A nanobody against a STAS-like domain

The target was a STAS-like domain-containing protein from Xanthomonadaceae. Its site spanned helices and neighbouring loops, with a hydrophobic patch lying beside a cluster of charged side chains.

Target sequence: MNDQVAEADMPREFVYSVAKSYTRFPGGRRRKHGEHSGEEFRESVVLPLLAQYDLITFDLTGSAGYSSGFLDEAFGELGSILGFKEARRRIKIVADDDPDAVETAWQRIRDAASEKRGH

Starting nanobody sequence: QVQLQESGGGLVQPGGSLRLSCAASGSDLSILKMGWYRQAPGKQRELVAAIFKSLVAVYADSVKGRFTISRDNAKNTVYLQMNSLKPEDTAVYYCTASLSGELVRYWGQGTQVTVSS

Computed backbone of the complex, before any changes:
């Protein structure tokens, strides 16, 4: 083995389409409320991608719609896990057909980050 | 600059256990995430486990239930408890770290784990 790595690895980016790779019909907040929940999405998709990539774009375009509970559970918890500044650096959320979903997701991330910092 | 010092690798029989350690050092460390990748001969490097500063952990499917990652934020040190080891776990294990505010990953030199009868 050579000496300690002399330079940092280059950033890795990934684009994930919810409609194409997960479901066109997102469910409710938690697994106990049904299939394709925000909780399932966070645990099965979001967190594994954050472990592997430096920047992830979640494309919400093309699904039938997102409840506020789904978005809060799927993305809002990232405020607690990463903090707002890091979430903003690591995550992009786009929805060509539903810009309100993007705004909702970021508001939940911001709220969760504020509760973490306040505690 | 981040320096990562791995330890704990070695030779072990199938079904055995090992505990890997990795300490991060350097100035101005605010470590967002630490973790372990592994690379077996002739294979691509793959994620084994990662743990965020919040202590939320992620595991590869192949190691769930057998490996446990843990983290001491005060010491900037991550541990990988490896139980029920199998020959297919044989690889060089690399410690990794990501700093808050940076979109890059730092790598250690690696430590060999060999599981053989």
């Amino acid at each position: 083995m050579n000496d300690q790595v002399a330079e940092a690895d280059m950033p890795r980016e990934f684009v994930y389409s919810v409609a194409k790779s997960y479901t066109r019909f997102p469910g409710g907040r938690r697994r106990k409320h049904g299939e394709h929940s925000g909780e399932e999405f966070r645990e099965s998709v979001v967190l594994p991608l954050l472990a592997q990539y430096d920047l992830i774009t979640f494309d919400l375009t093309g699904s039938a719609g997102y409840s506020s509970g789904f978005l809060d559970e799927a993305f809002g918890e990232l405020g607690s896990i990463l903090g707002f500044k890091e979430a903003r650096r690591r995550i992009k959320i786009v929805a060509d057909d539903d810009p309100d979903a993007v705004e909702t997701a970021w508001q939940r991330i911001r709220d969760a980050a504020s509760e973490k910092r306040g505690h | 600059q981040v320096q990562l010092q791995e330890s704990g690798g070695g030779l072990v029989q199938p079904g055995g256990s090992l505990r890997l350690s990795c300490a991060a050092s350097g100035s101005d460390l605010s470590i967002l995430k630490m973790g372990w990748y592994r690379q077996a001969p002739g294979k691509q490097r793959e994620l084994v486990a990662a743990i965020f500063k919040s202590l939320v952990a992620v595991y590869a499917d192949s190691v769930k239930g057998r490996f446990t990652i843990s983290r001491d934020n005060a010491k900037n040190t991550v541990y990988l408890q490896m139980n029920s080891l199998k020959p297919e776990d044989t690889a060089v294990y690399y410690c990794t770290a990501s700093l808050s505010g940076e979109l890059v990953r730092y790598w250690g030199q690696g430590t060999q784990v060999t599981v053989s009868s």

All structures and binding changes were computed, not measured in the laboratory. Residues are numbered sequentially along each chain, not by an antibody scheme.

At the start, binder Phe52 in CDR2 rested on target Leu50, Ile81 and Leu82, with CDR1 alongside, while CDR3 reached target Asp54, Glu86, Arg89 and Arg90. Each step made two substitutions in the best binder so far, called the reference, so explanations for individual residues are inferences.

Step 1 made Lys33→Trp in CDR1 and Ser98→Glu in CDR3, and predicted binding deteriorated sharply. Lys33 had hydrogen-bonded to the backbone of target Leu50 and Ala51, whereas tryptophan only lay against Ala51. Glu98, replacing a serine with no steady partner, formed a salt bridge with target Arg90 but sat near Asp54 and Glu86. Repulsion from these acids and the bulk of tryptophan were both plausible costs.

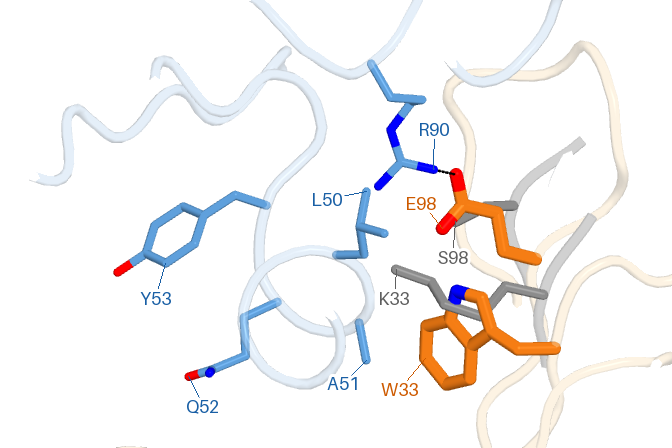
Lys33→Trp and Ser98→Glu, with old side chains gray, new ones orange, and target residues including Leu50, Ala51 and Arg90 blue. The close-ups each come from a single predicted structure, whose polar contacts are dashed; the discussion ignores those that don't recur across predictions.

Step 2, Leu103→Asn and Arg105→Asn in CDR3, brought a large predicted loss of affinity. Leu103 had lain against target Asp54 and Arg90, and Arg105 had bonded to the backbone of target Asp9 and Gln52. The variant could not be placed reliably, leaving its contacts unknown, though asparagine may have been a poor substitute for leucine's nonpolar surface.

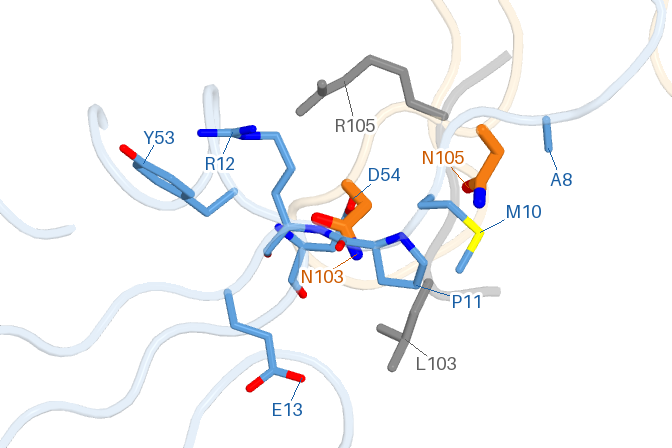
Leu103→Asn and Arg105→Asn, overlaid on the earlier pose near target Pro11, Arg12 and Asp54.

In step 3, the mutant carrying Phe52→Ser and Ser98→His showed greatly diminished binding in the model. No dependable arrangement of the complex emerged. Removing the ring that covered target Leu50, Ile81 and Leu82 was a likely cause, although the histidine could also have contributed.

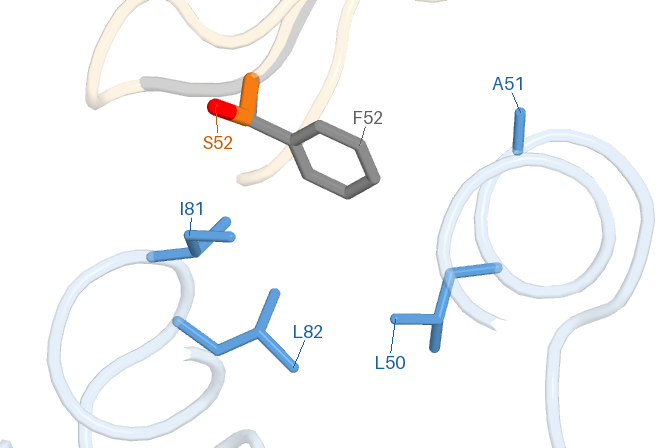
Phe52→Ser, overlaid on the earlier pose near target Leu50, Ile81 and Leu82.

Step 4 made Ser30→Pro and Leu32→Phe in CDR1, and predicted binding improved. Phenylalanine kept leucine's contacts with target Leu82 and Glu86 and also reached Arg90, a reasonable partner for an aromatic ring. Position 30 made no steady contact in either form, but proline may have stiffened the loop. The binder's N-terminus also engaged target Ala6. This variant became the reference.

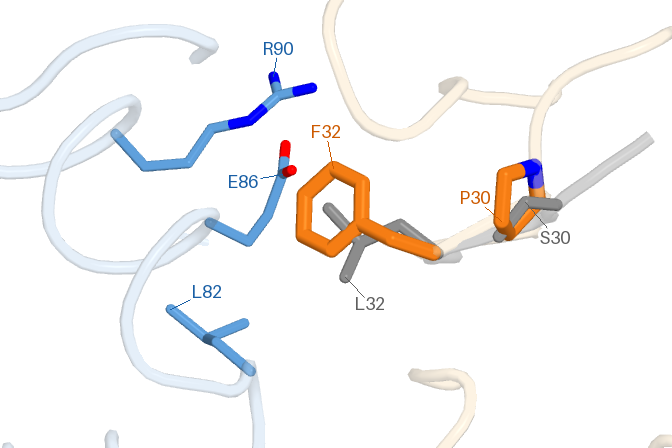
Ser30→Pro and Leu32→Phe, with target Leu82, Glu86 and Arg90.

Step 5, Leu29→Arg in CDR1 and Arg105→Leu, brought a predicted gain in affinity. Position 29 had no lasting contact before or after. In the reference, Arg105 formed a salt bridge with target Asp54 but lay against the like-charged Arg12. Leucine gave up both and kept the main-chain hydrogen bond to target Asp9, so relief of repulsion may have outweighed the lost bridge. Both substitutions were carried into the new reference.

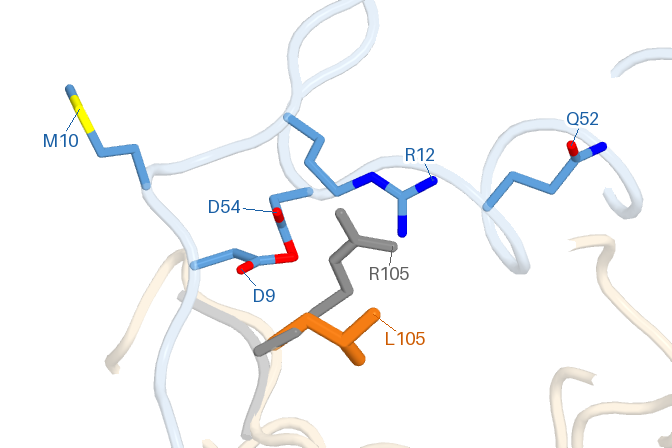
Arg105→Leu, with target Asp9, Arg12 and Asp54.

In step 6, the mutant with Phe32→Tyr and, in CDR3, Gly101→Arg had greatly diminished predicted binding. Phe32 had touched target Leu82, Glu86 and Arg90, and the Gly101 backbone had bonded to Glu86. The new pose was too uncertain to interpret. Arginine may have disturbed a turn that needed glycine, or the tyrosine hydroxyl may have fitted poorly.

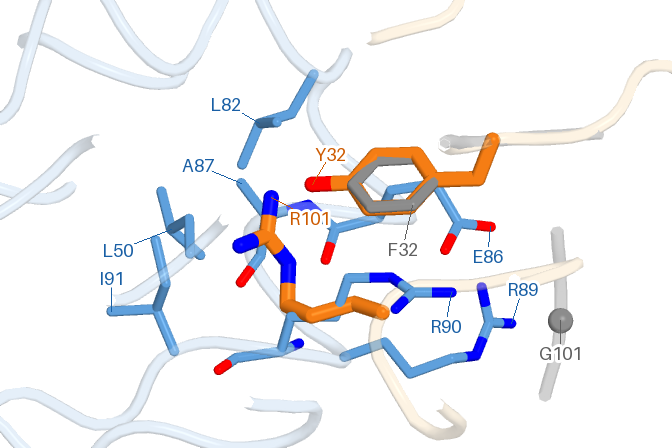
Phe32→Tyr and Gly101→Arg, overlaid on the earlier pose near target Leu82, Glu86, Arg89 and Arg90.

Step 7 made Val58→Tyr in CDR2 and Leu103→Tyr, and computed binding held steady, so the reference stayed. Tyr58 met target Leu47, Pro48 and Ala51 as valine had. Tyr103 retained leucine's contacts with target Pro11, Asp54, Arg89 and Arg90 and added a hydrogen bond to the Arg89 backbone. Both rings apparently found room, although the binder's N-terminus lost contacts.

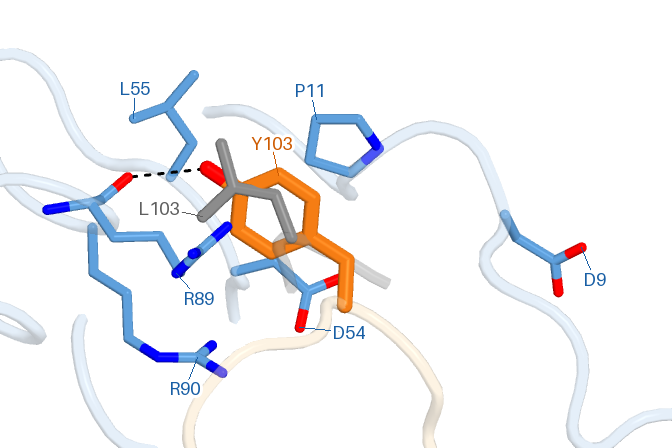
Leu103→Tyr, with target Pro11, Asp54, Arg89 and Arg90.

Step 8, Ser54→Gly in CDR2 and Leu103→Phe, gave a predicted loss of affinity. Binder Ser54 had nestled against target Ile81 and bonded to its backbone, whereas glycine only grazed it. Phe103 kept leucine's partners, and N-terminal contacts again fell away. A looser CDR2 was one possible explanation.

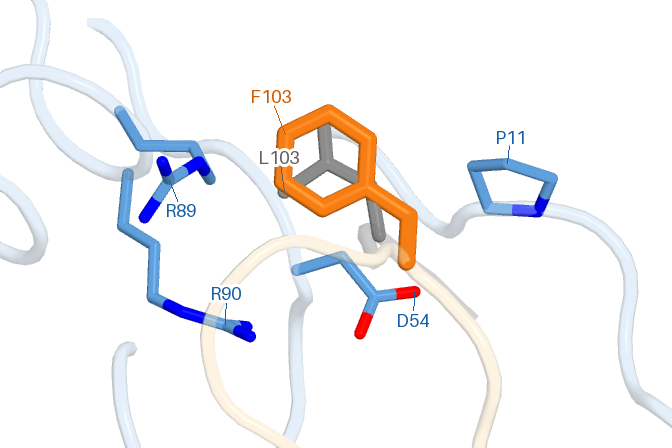
Leu103→Phe, with target Pro11, Asp54, Arg89 and Arg90.

In step 9, the CDR3 mutant with Leu99→Ser and Leu103→Ala showed diminished binding in the model. Position 99 lost its backbone hydrogen bond to target Arg90, and Ala103 reached only target Pro11. Alanine was probably too short to lie along the target's Arg89 and Arg90.

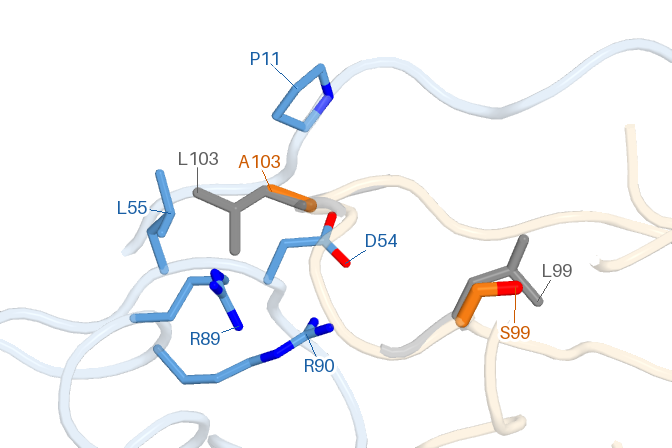
Leu99→Ser and Leu103→Ala, with target Pro11, Asp54, Arg89 and Arg90.

Step 10 made Phe32→Leu and, in CDR3, Glu102→Ser, and predicted binding held level with the reference, which was retained. Leu32 touched target Leu82 and Arg90 but not Glu86, suggesting that the ring was dispensable here. Position 102 bonded to target Arg90 through its backbone, which serine could do as well as glutamate.

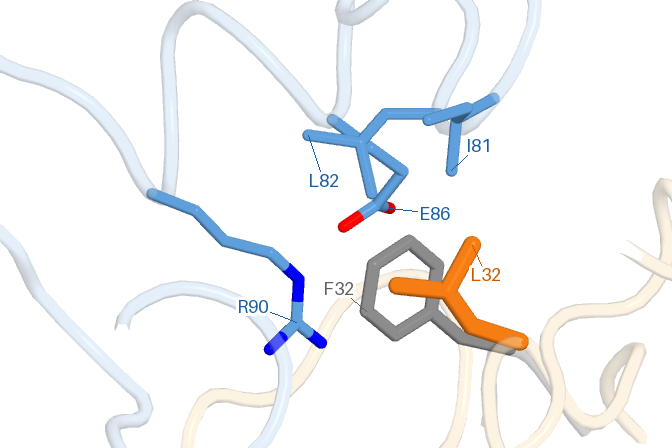
Phe32→Leu, with target Leu82, Glu86 and Arg90.

Step 11, Ser54→Asn and Leu103→Ser, lowered the expected affinity. Binder Asn54 exchanged serine's hold on target Ile81 for a hydrogen bond to Glu77. Ser103 still touched target Pro11 and bonded to Arg89, but lost leucine's broader packing. The new polar contacts seemingly did not repay what was surrendered.

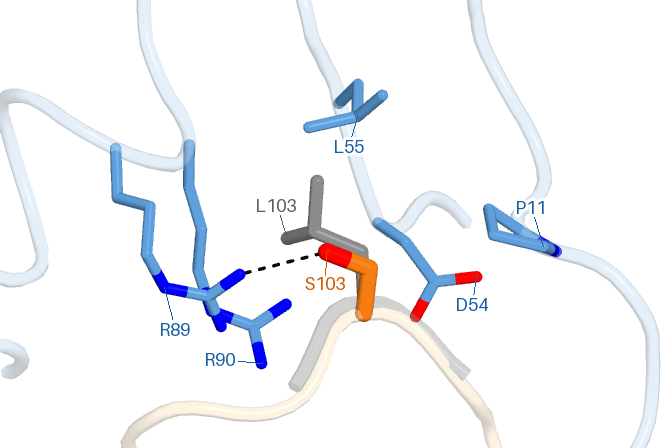
Leu103→Ser, with target Pro11, Asp54, Arg89 and Arg90.

In step 12, the mutant with Lys33→Met and, in CDR3, Ser100→Asn preserved predicted binding without displacing the reference. Methionine stayed against target Ala51 but lacked lysine's hydrogen bonds, while Asn100 settled on target Glu86, which serine had only brushed. The lysine's bonds were therefore either inessential or compensated.

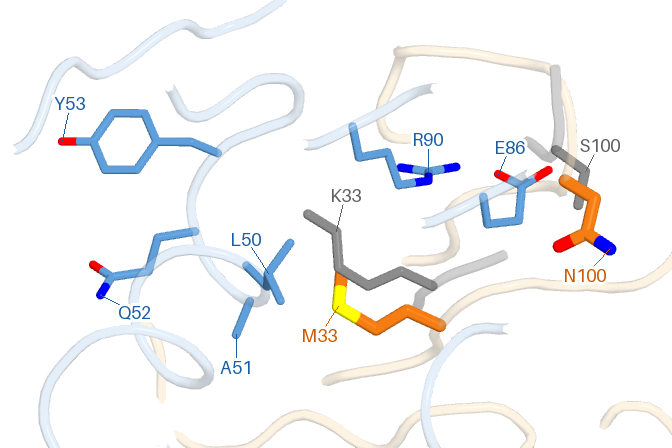
Lys33→Met and Ser100→Asn, with target Leu50, Ala51, Glu86 and Arg90.

Step 13 made Ser98→Tyr and Leu105→Thr, and modelled binding deteriorated. Like serine, Tyr98 made only glancing contacts, and Thr105 kept the main-chain bond to target Asp9. Elsewhere, binder Phe32 left target Glu86 and binder Ser54 left target Ile81, but similar losses had been tolerated in step 10. The contacts offered no clear explanation.

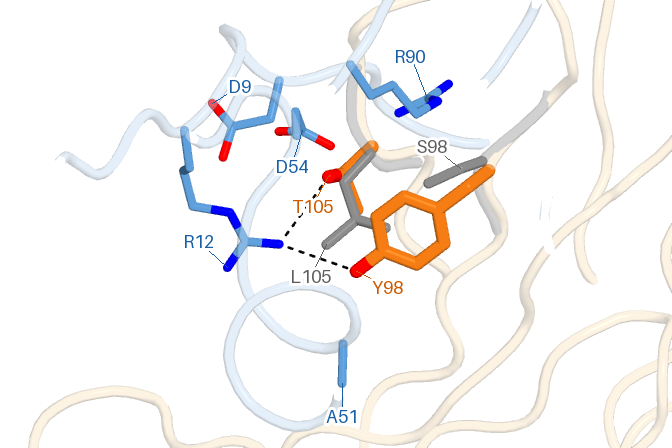
Ser98→Tyr and Leu105→Thr, with target Asp9, Arg12, Asp54 and Arg90.

Step 14, Glu102→Arg and Leu105→Asn, left predicted affinity about the same and the reference in place. The backbone bonds to target Arg90 and Asp9 both survived, and Asn105 added a hydrogen bond to target Asp54. Tolerance of charge reversal fitted a main-chain role for position 102, while tolerance of Asn105 pointed to position 103 as the likelier problem in step 2.

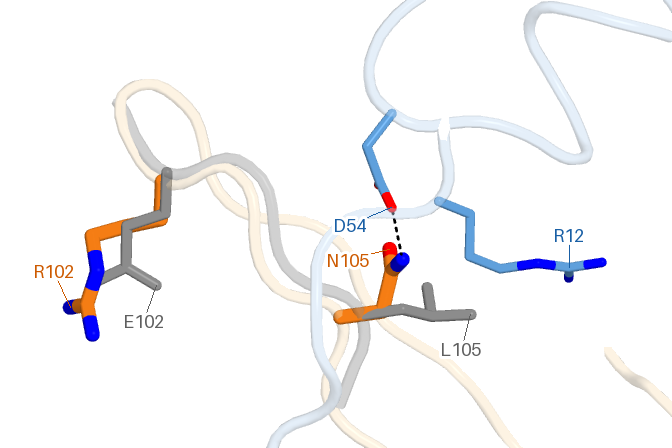
Glu102→Arg and Leu105→Asn, with target Arg12 and Asp54.

In step 15, the mutant with Phe32→Trp and, in CDR3, Val104→Tyr preserved computed binding and was not carried forward. Trp32 kept target Leu82 and Arg90, trading Glu86 for Leu50 and Ile81. Tyr104 added target Ala8 and Met10 to valine's contact with Pro11. CDR2 lost some contacts with target Ile81 and Leu82, perhaps offsetting these additions.

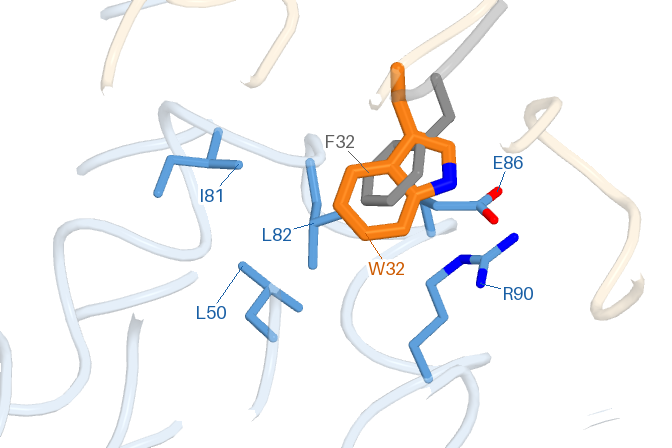
Phe32→Trp, with target Leu50, Ile81, Leu82 and Arg90.

Step 16 made Phe52→Leu and Leu103→Phe, and predicted binding deteriorated sharply. Leu52 touched target Leu50 and Ala51 but no longer reached Ile81 or Leu82, while Phe103 kept leucine's partners. Since Phe103 had accompanied a smaller loss in step 8, the missing ring at position 52 was the stronger suspect.

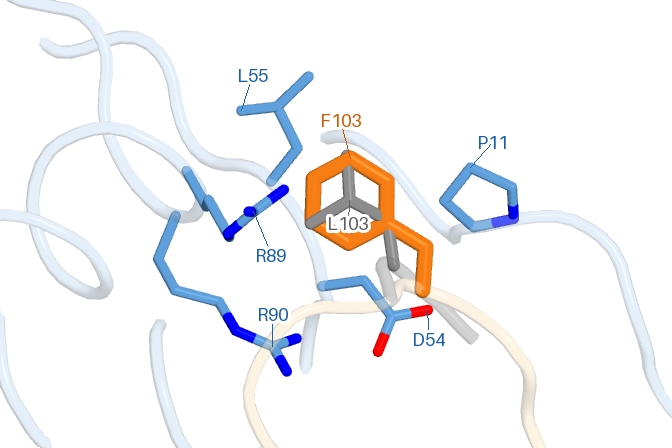
Leu103→Phe, with target Pro11, Asp54, Leu55, Arg89 and Arg90.

The best design overall came from step 5 and carried Leu29→Arg, Ser30→Pro, Leu32→Phe and Arg105→Leu. Its predicted binding was far better than that of the starting nanobody, and its interface was modelled with confidence.

Final nanobody sequence: QVQLQESGGGLVQPGGSLRLSCAASGSDRPIFKMGWYRQAPGKQRELVAAIFKSLVAVYADSVKGRFTISRDNAKNTVYLQMNSLKPEDTAVYYCTASLSGELVLYWGQGTQVTVSS

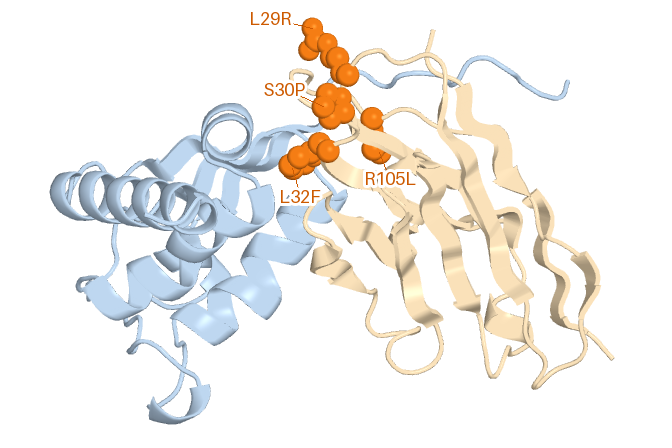
The whole final complex, with the target pale blue, the binder pale orange and side chains that differ from the start as orange spheres.

The predictions favoured phenylalanine at binder position 52, spanning target Leu50, Ile81 and Leu82, and a sizeable, mostly nonpolar residue at 103, leucine or tyrosine, against target Pro11, Asp54, Arg89 and Arg90. Binder position 32 suited a hydrophobic side chain, whether phenylalanine, leucine or tryptophan, and 33 a long, flexible lysine or methionine. CDR3 also held the target through backbone hydrogen bonds at 99, 101, 102 and 105, with varied side chains accepted at 102 and neutral leucine or asparagine favoured at 105, near target Arg12.

With the caution that every substitution had a partner, the predictions argued against shrinking binder residues 52 or 103, placing bulky or acidic residues at 98, introducing tryptophan at 33, or replacing the binder's Ser54, Leu99 or Gly101. Extra hydrogen bonds and salt bridges were, by themselves, no reliable sign of stronger predicted binding.